# Side-chain changes in a minibinder against a bacterial surface antigen

The target, a bacterial surface antigen: MNDHQNEHPIHHDWRTDYSNRPYYGDLQREVPDIDYDRDLRSAYELGERERNLYGENARFEDSEPDLQTKWEEFKADSRLKWEHAKHAIKDAWDKI

The starting 86-residue minibinder: SEERKRKLFEKTVYRMEAFLEQRERIIEKGEGTEEKLERAARYGVSSLKNFPPEVIEAVKKYLLSGKAKSSEDVEKFLEKIFKDLQ

The site is mostly helical. One stretch of the target presents Arg41, Ser42, Glu45, Leu46, Arg49, Glu50, Asn52 and Leu53, while another presents Lys70, Glu73 and Phe74 before running into a loop at Ala76 and Asp77. The binder meets this surface with its first two helices.

All structures and binding outcomes here are in silico predictions, not measurements. Each candidate changes the binder and is compared with the parent sequence, the best design up to that point.

## A18L

Ala18, in the binder's first helix, rests against target Arg49. With A18L, predicted binding is much weaker than the parent's. No reliable complex emerges, which suggests that there is too little room here for a branched side chain.

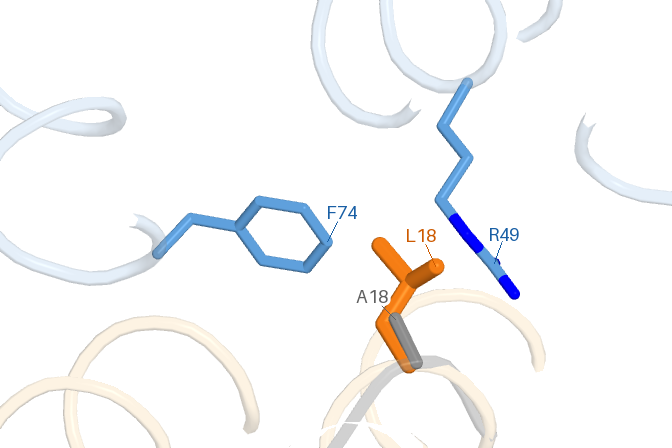
A18L overlaid on the parent's pose near Arg49 and Phe74, with the old side chain gray, the new one orange and target residues blue. In every panel, a dashed line is a polar contact in that particular model; the text counts only contacts that most of the models share.

## R25Y

Binder Arg25, also in helix 1, forms a salt bridge with target Glu45 and lies against the like-charged Arg41. R25Y appears highly unfavorable to modelled binding, and the candidate has no dependable placement. Tyrosine removes the repulsion but also the salt bridge, which probably matters more.

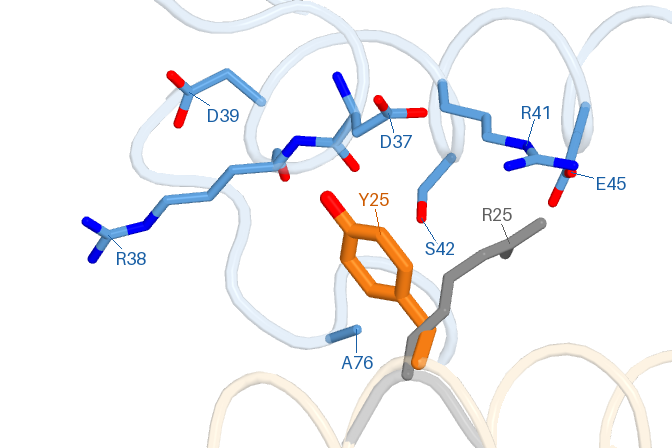
R25Y overlaid on the parent's pose near target Arg41, Ser42 and Glu45.

## Y43L

From the binder's second helix, Tyr43 contacts target Leu46, Glu50, Lys70, Glu73 and Phe74, and hydrogen-bonds to Glu50. With Y43L, computed binding deteriorates sharply, leaving the docking uncertain. Leucine has neither the broad ring nor the hydroxyl, so it presumably cannot span these partners.

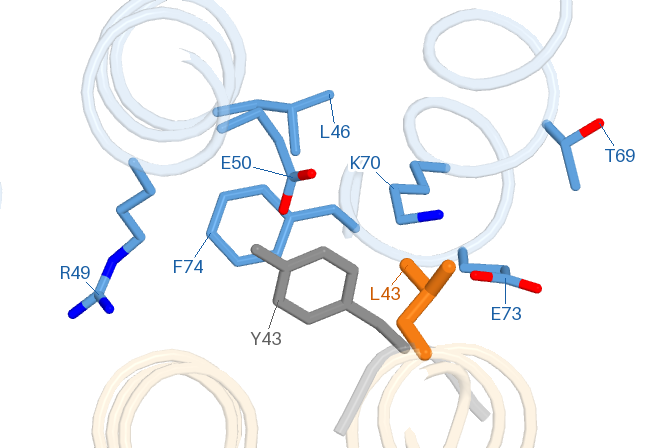
Y43L overlaid on the parent's pose among target Leu46, Glu50, Lys70, Glu73 and Phe74.

## K11L and E21D

In helix 1, binder Lys11 leans on target Leu53, while binder Glu21 pairs with target Arg49 and sits near Glu45. After K11L and E21D, the binder is expected to lose affinity. Leu11 still meets Leu53, and Asp21 keeps the salt bridge while clearing Glu45. These contacts do not explain the loss, and neither change can be singled out.

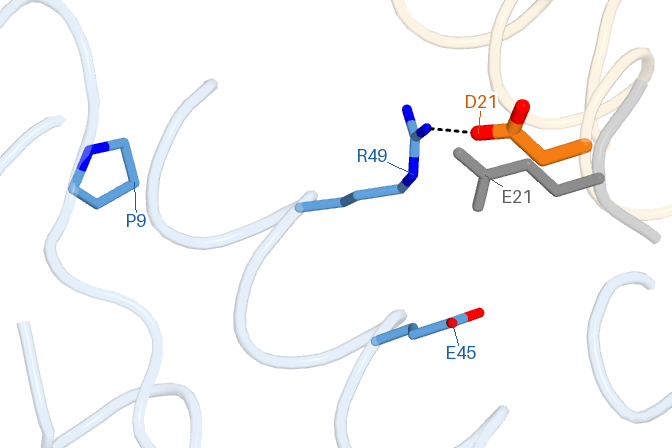
E21D beside target Glu45 and Arg49.

## Y43W

Y43W puts a larger ring in place of the binder tyrosine that lies between target Leu46, Lys70 and Phe74 and bonds to Glu50. The change badly hurts predicted binding, and no convincing complex forms. Aromatic character is apparently insufficient: the indole may be too bulky, and its NH cannot simply stand where the hydroxyl did.

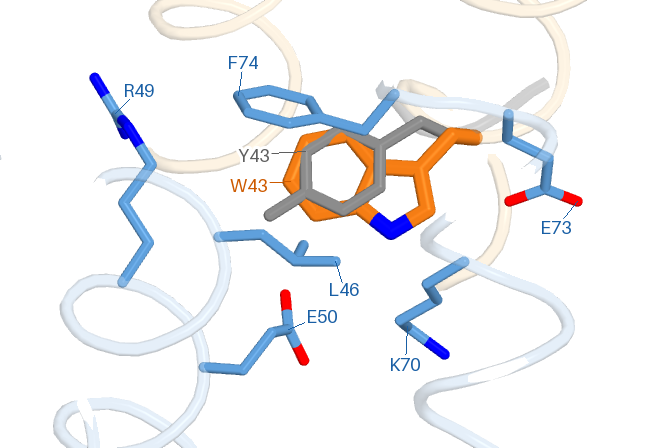
Y43W overlaid on the parent's pose near target Leu46, Glu50 and Phe74.

## A18P

A18P replaces the binder's small contact with target Arg49 by proline. Predicted affinity falls far below the parent's, and the model cannot settle on a binding mode. Proline lacks the amide hydrogen a helix needs and probably distorts helix 1. Together with the leucine result, this suggests a position that needs both small size and helix compatibility.

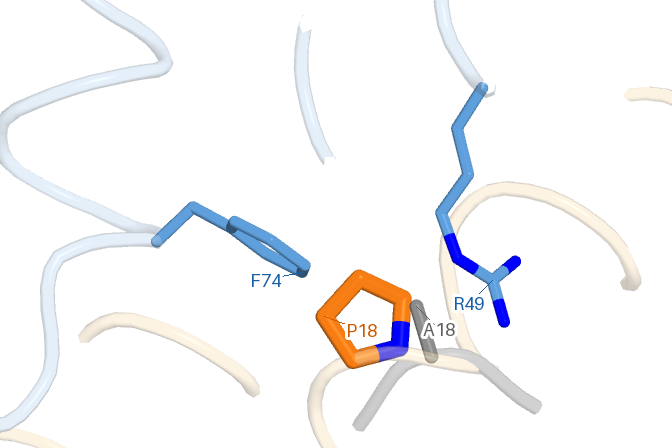
A18P overlaid on the parent's pose near target Arg49 and Phe74.

## Q22I

Binder Gln22, in helix 1, hydrogen-bonds to target Ser42 and the backbone of Phe74, and also lies against Phe74. The Q22I candidate is predicted to bind more strongly than its parent. Ile22 gives up the hydrogen bonds and contacts Phe74 and Ala76. This nonpolar patch plausibly prefers a hydrocarbon to an amide, which is costly to strip of water. Q22I enters the parent sequence.

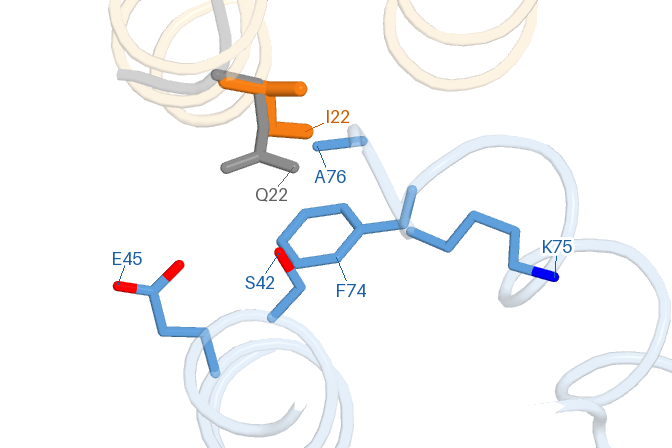
Q22I with target Ser42, Phe74 and Ala76.

## E21F and I26T

Binder Glu21 makes the salt bridge to target Arg49, and binder Ile26, further along helix 1, covers target Ala76. Together, E21F and I26T look very unfavorable to computed binding, with no trustworthy docking. The pair removes a complementary charge and makes a hydrophobic contact smaller and more polar, and either could be responsible.

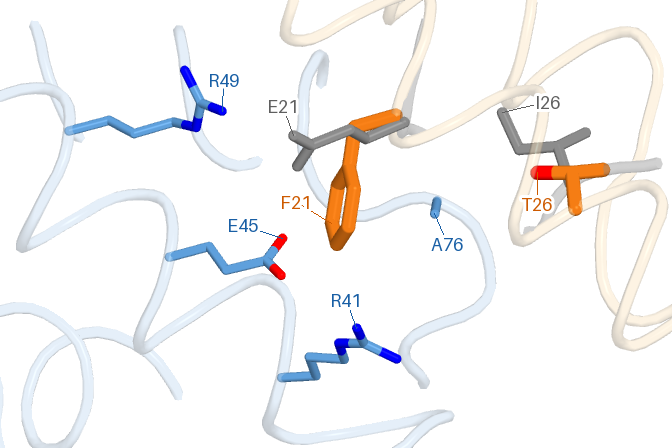
E21F and I26T overlaid on the parent's pose near target Glu45, Arg49 and Ala76.

## K11E

K11E reverses the charge of the binder lysine resting on target Leu53. Predicted binding worsens greatly. Glu11 still reaches Leu53, although binder Ile22 loses touch with target Ala76. Charge could play a part, but the contacts offer no clear explanation for so large a drop.

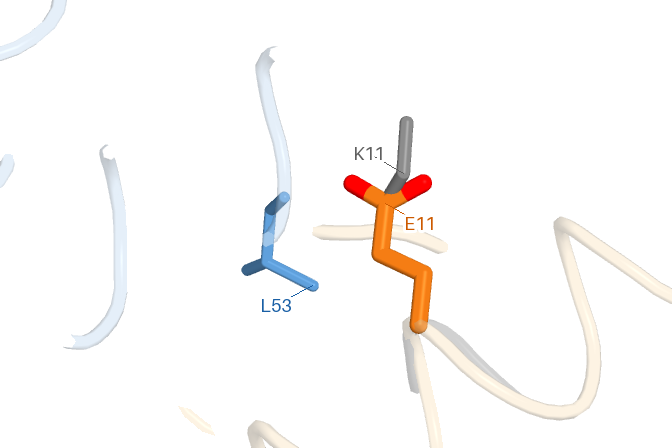
K11E beside target Leu53.

## Y43F

Y43F removes only the hydroxyl of binder Tyr43, which bonds to target Glu50 while the ring meets Leu46, Lys70, Glu73 and Phe74. The binder is expected to suffer a large loss of affinity, and its placement becomes unreliable. Because the ring survives, this points to the hydrogen bond with Glu50 as a key requirement, consistent with the leucine and tryptophan results.

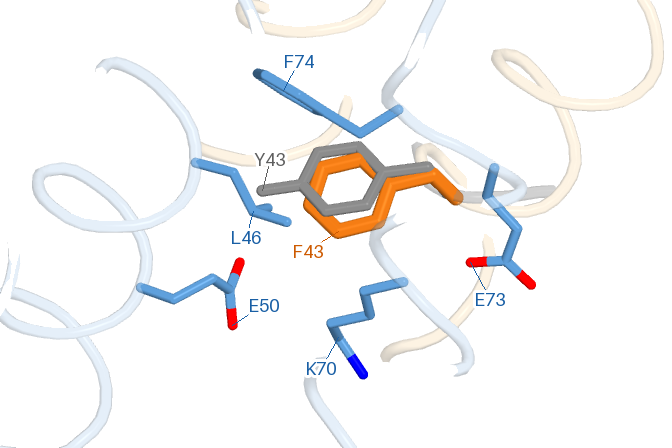
Y43F overlaid on the parent's pose near target Leu46, Glu50 and Phe74.

## K11R

K11R keeps a positive charge where binder Lys11 meets target Leu53. The change is very damaging to modelled binding. Arg11 retains that contact, and binder Ile22 again parts from target Ala76. Since both glutamate and arginine fare poorly, charge alone cannot account for the preference. Lysine's slender shape may matter, though the contacts do not show it.

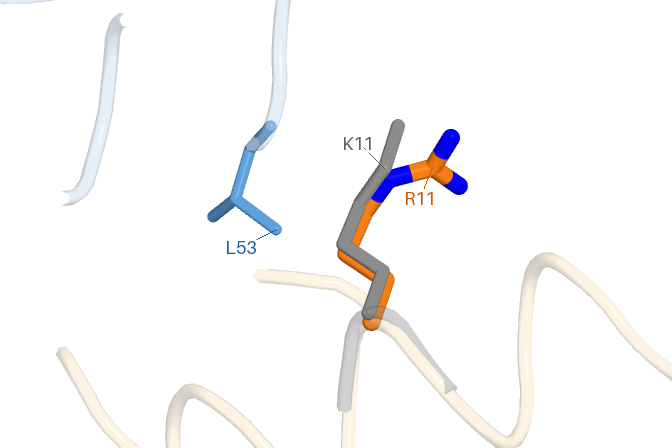
K11R beside target Leu53.

## K29S

Binder Lys29, at the end of helix 1, touches Asp77 in the target's loop. With K29S, predicted affinity improves on the parent's. Ser29 maintains the contact, while binder Lys36 loses its salt bridge to Asp77. A short polar side chain may fit this edge more easily, but the contacts leave the gain largely unexplained. K29S joins Q22I in the parent sequence.

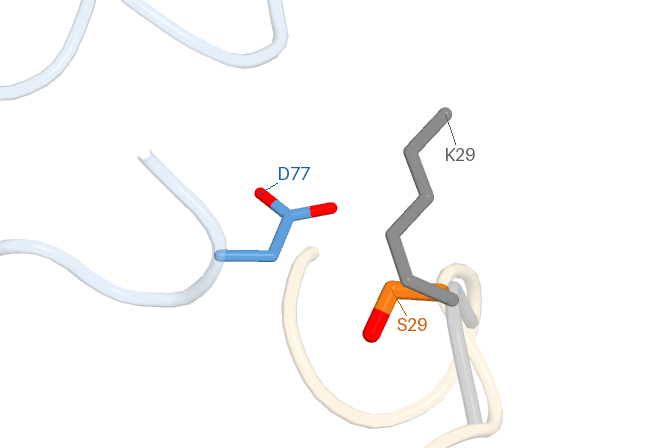
K29S beside target Asp77.

## S46R

Ser46, in a binder loop, only grazes target Lys70 and Glu73. The S46R candidate is computed to bind more weakly than its parent. Arg46 makes salt bridges with target Asp66 and Glu73 but presses against the positive Lys70. Meanwhile, binder Ala40 loses its backbone hydrogen bond to Glu73, and binder Tyr43 loses packing against Glu50 and Glu73. The new ion pairs seem to cost more in existing fit than they return.

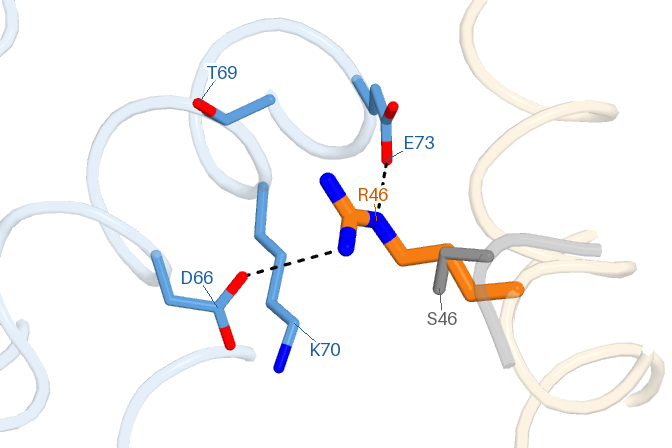
S46R among target Asp66, Lys70 and Glu73.

## I22N

I22N puts a short amide where binder Ile22 lies against target Phe74. It proves strongly unfavorable to predicted binding. Asn22 scarcely reaches Phe74 and the binder shifts, so that its Arg25 loses a hydrogen bond to target Ser42, and its Ala40 and Arg42 disengage from target Glu73. Asparagine probably offers neither isoleucine's nonpolar surface nor glutamine's reach.

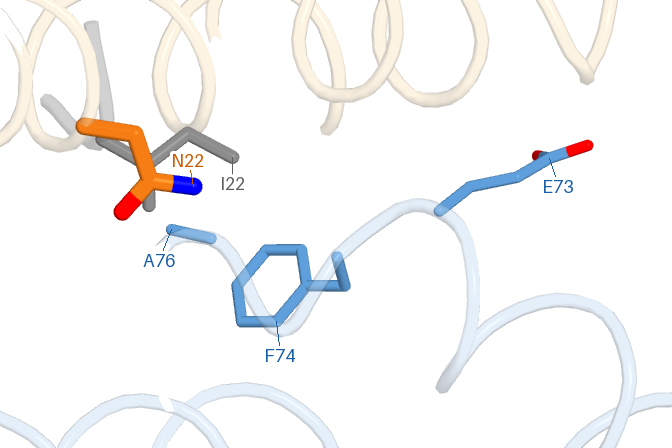
I22N near target Glu73, Phe74 and Ala76.

## E21K

Binder Glu21 lies between its salt-bridge partner, target Arg49, and the like-charged Glu45. With E21K, modelled binding declines steeply. Lys21 now sets a positive charge beside Arg49, and binder Tyr14 loses its hydrogen bond to target Asn52. Gains elsewhere, including a salt bridge from binder Arg42 to target Glu73, do not compensate. Turning attraction to Arg49 into repulsion is the likely cause.

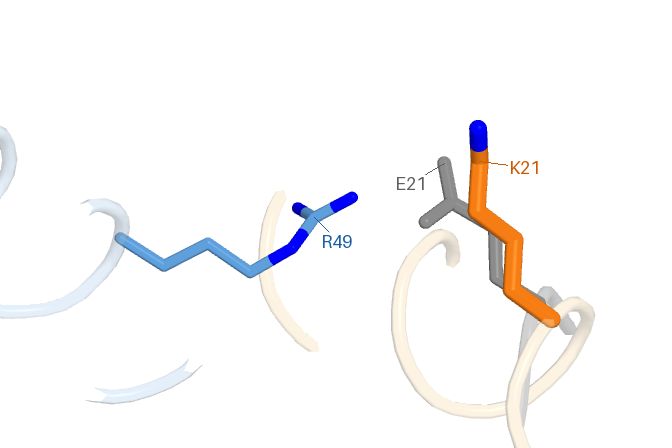
E21K beside target Arg49.

## I22L and D84N

Binder Ile22 contacts target Phe74, whereas binder Asp84, in helix 4, has no persistent target partner. After I22L and D84N, expected affinity is about level with the parent's. Leu22 still meets Phe74 and Asn84 stays clear of the interface; binder Arg15 gains contact with target Lys70, and binder Lys36 regains its salt bridge to Asp77. Either aliphatic isomer seems to serve at position 22, although leucine is not tested alone. Neither change is kept.

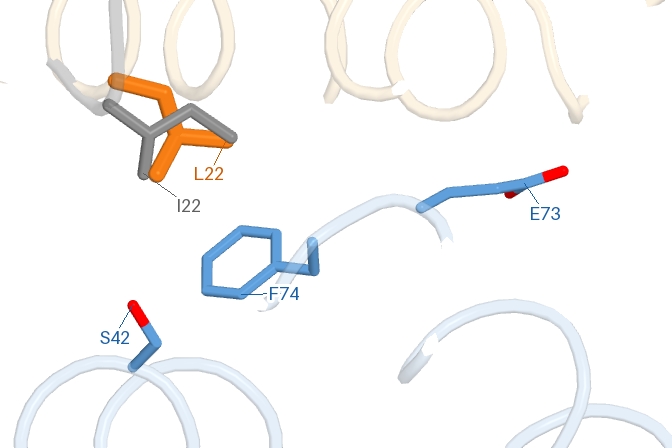
I22L near target Ser42, Glu73 and Phe74.

## R39D

Binder Arg39, in helix 2, lies along target Glu73. R39D severely harms predicted binding, and no well-defined complex results. Aspartate brings a negative charge toward target Glu72 and Glu73, so repulsion is a reasonable explanation.

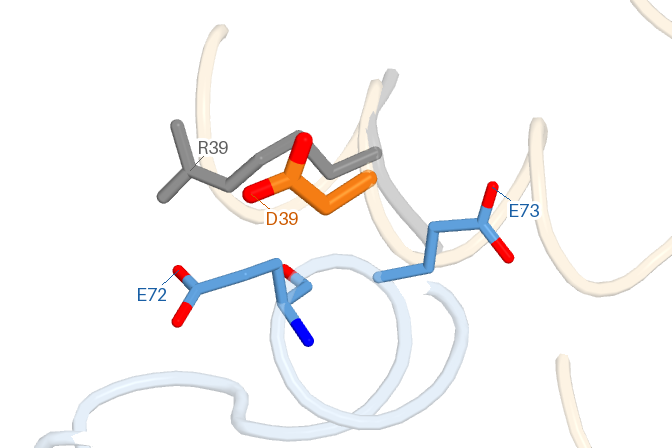
R39D overlaid on the parent's pose near target Glu72 and Glu73.

## R15T and G32N

Binder Arg15, in helix 1, forms a salt bridge with target Glu50, touches Leu53 and sits near the like-charged Lys70. Gly32, in a binder loop, has no lasting target contact. With R15T and G32N, predicted affinity rises above the parent's.

Thr15 only brushes Leu53 and Asn32 stays off the target, while binder Lys11 gains a hydrogen bond to the Leu53 backbone. Packing is lost between binder Lys36 and target Asp77, binder Arg39 and target Glu73, and binder Tyr43 and target Glu50, though the tyrosine's hydrogen bond remains. Relief of repulsion with Lys70 may contribute, as may a change in the binder's loop, and the effects cannot be separated. Both changes are kept.

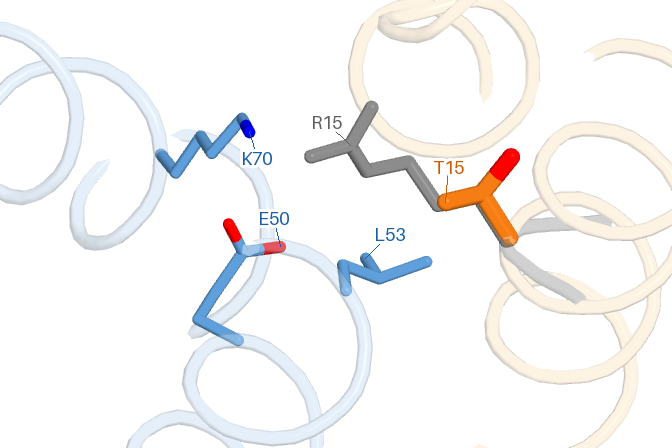
R15T near target Glu50, Leu53 and Lys70.

## What this target wants from a binder

The best design carries R15T, Q22I, K29S and G32N, and is predicted to bind far better than the starting one, with a confidently modelled interface.

Its sequence: SEERKRKLFEKTVYTMEAFLEIRERIIESGENTEEKLERAARYGVSSLKNFPPEVIEAVKKYLLSGKAKSSEDVEKFLEKIFKDLQ

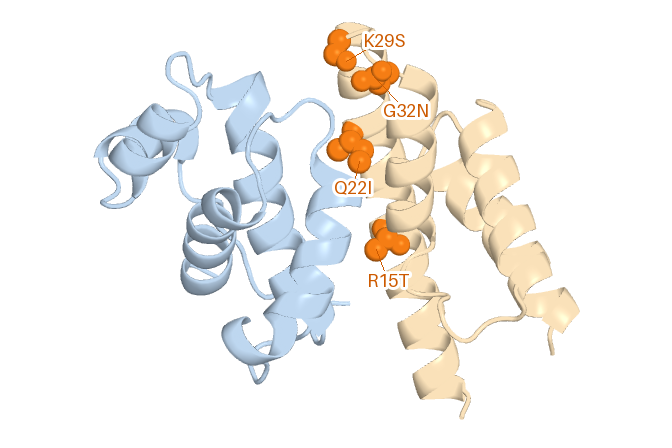
The final complex, with the target pale blue, the binder pale orange and side chains that differ from the start as orange spheres.

The predictions favor a precisely fitted center. Binder position 43 needs tyrosine, with its ring against target Leu46 and Phe74 and its hydroxyl on Glu50. Position 22 prefers a branched aliphatic side chain against target Phe74, and position 18 prefers alanine beneath target Arg49.

Around that center, the predictions favor complementary charges, with binder Glu21 facing target Arg49 and binder Arg25 facing target Glu45. Binder Lys11 at target Leu53 is best left as lysine. Binder Tyr14 against target Arg49, Asn52 and Leu53, Ile26 against target Ala76, and Arg42 against target Glu73 complete the surface, though none is varied alone. Serine suits binder position 29, and threonine at 15 is favored in company with asparagine at 32.

The computed results argue against bulk or proline at binder position 18, a short polar group at 22, a positive charge at 21 and an acid at 39. They also caution against adding salt bridges for their own sake: arginine at 46 makes new ones and lowers predicted affinity, while the best design does without some that the starting binder has.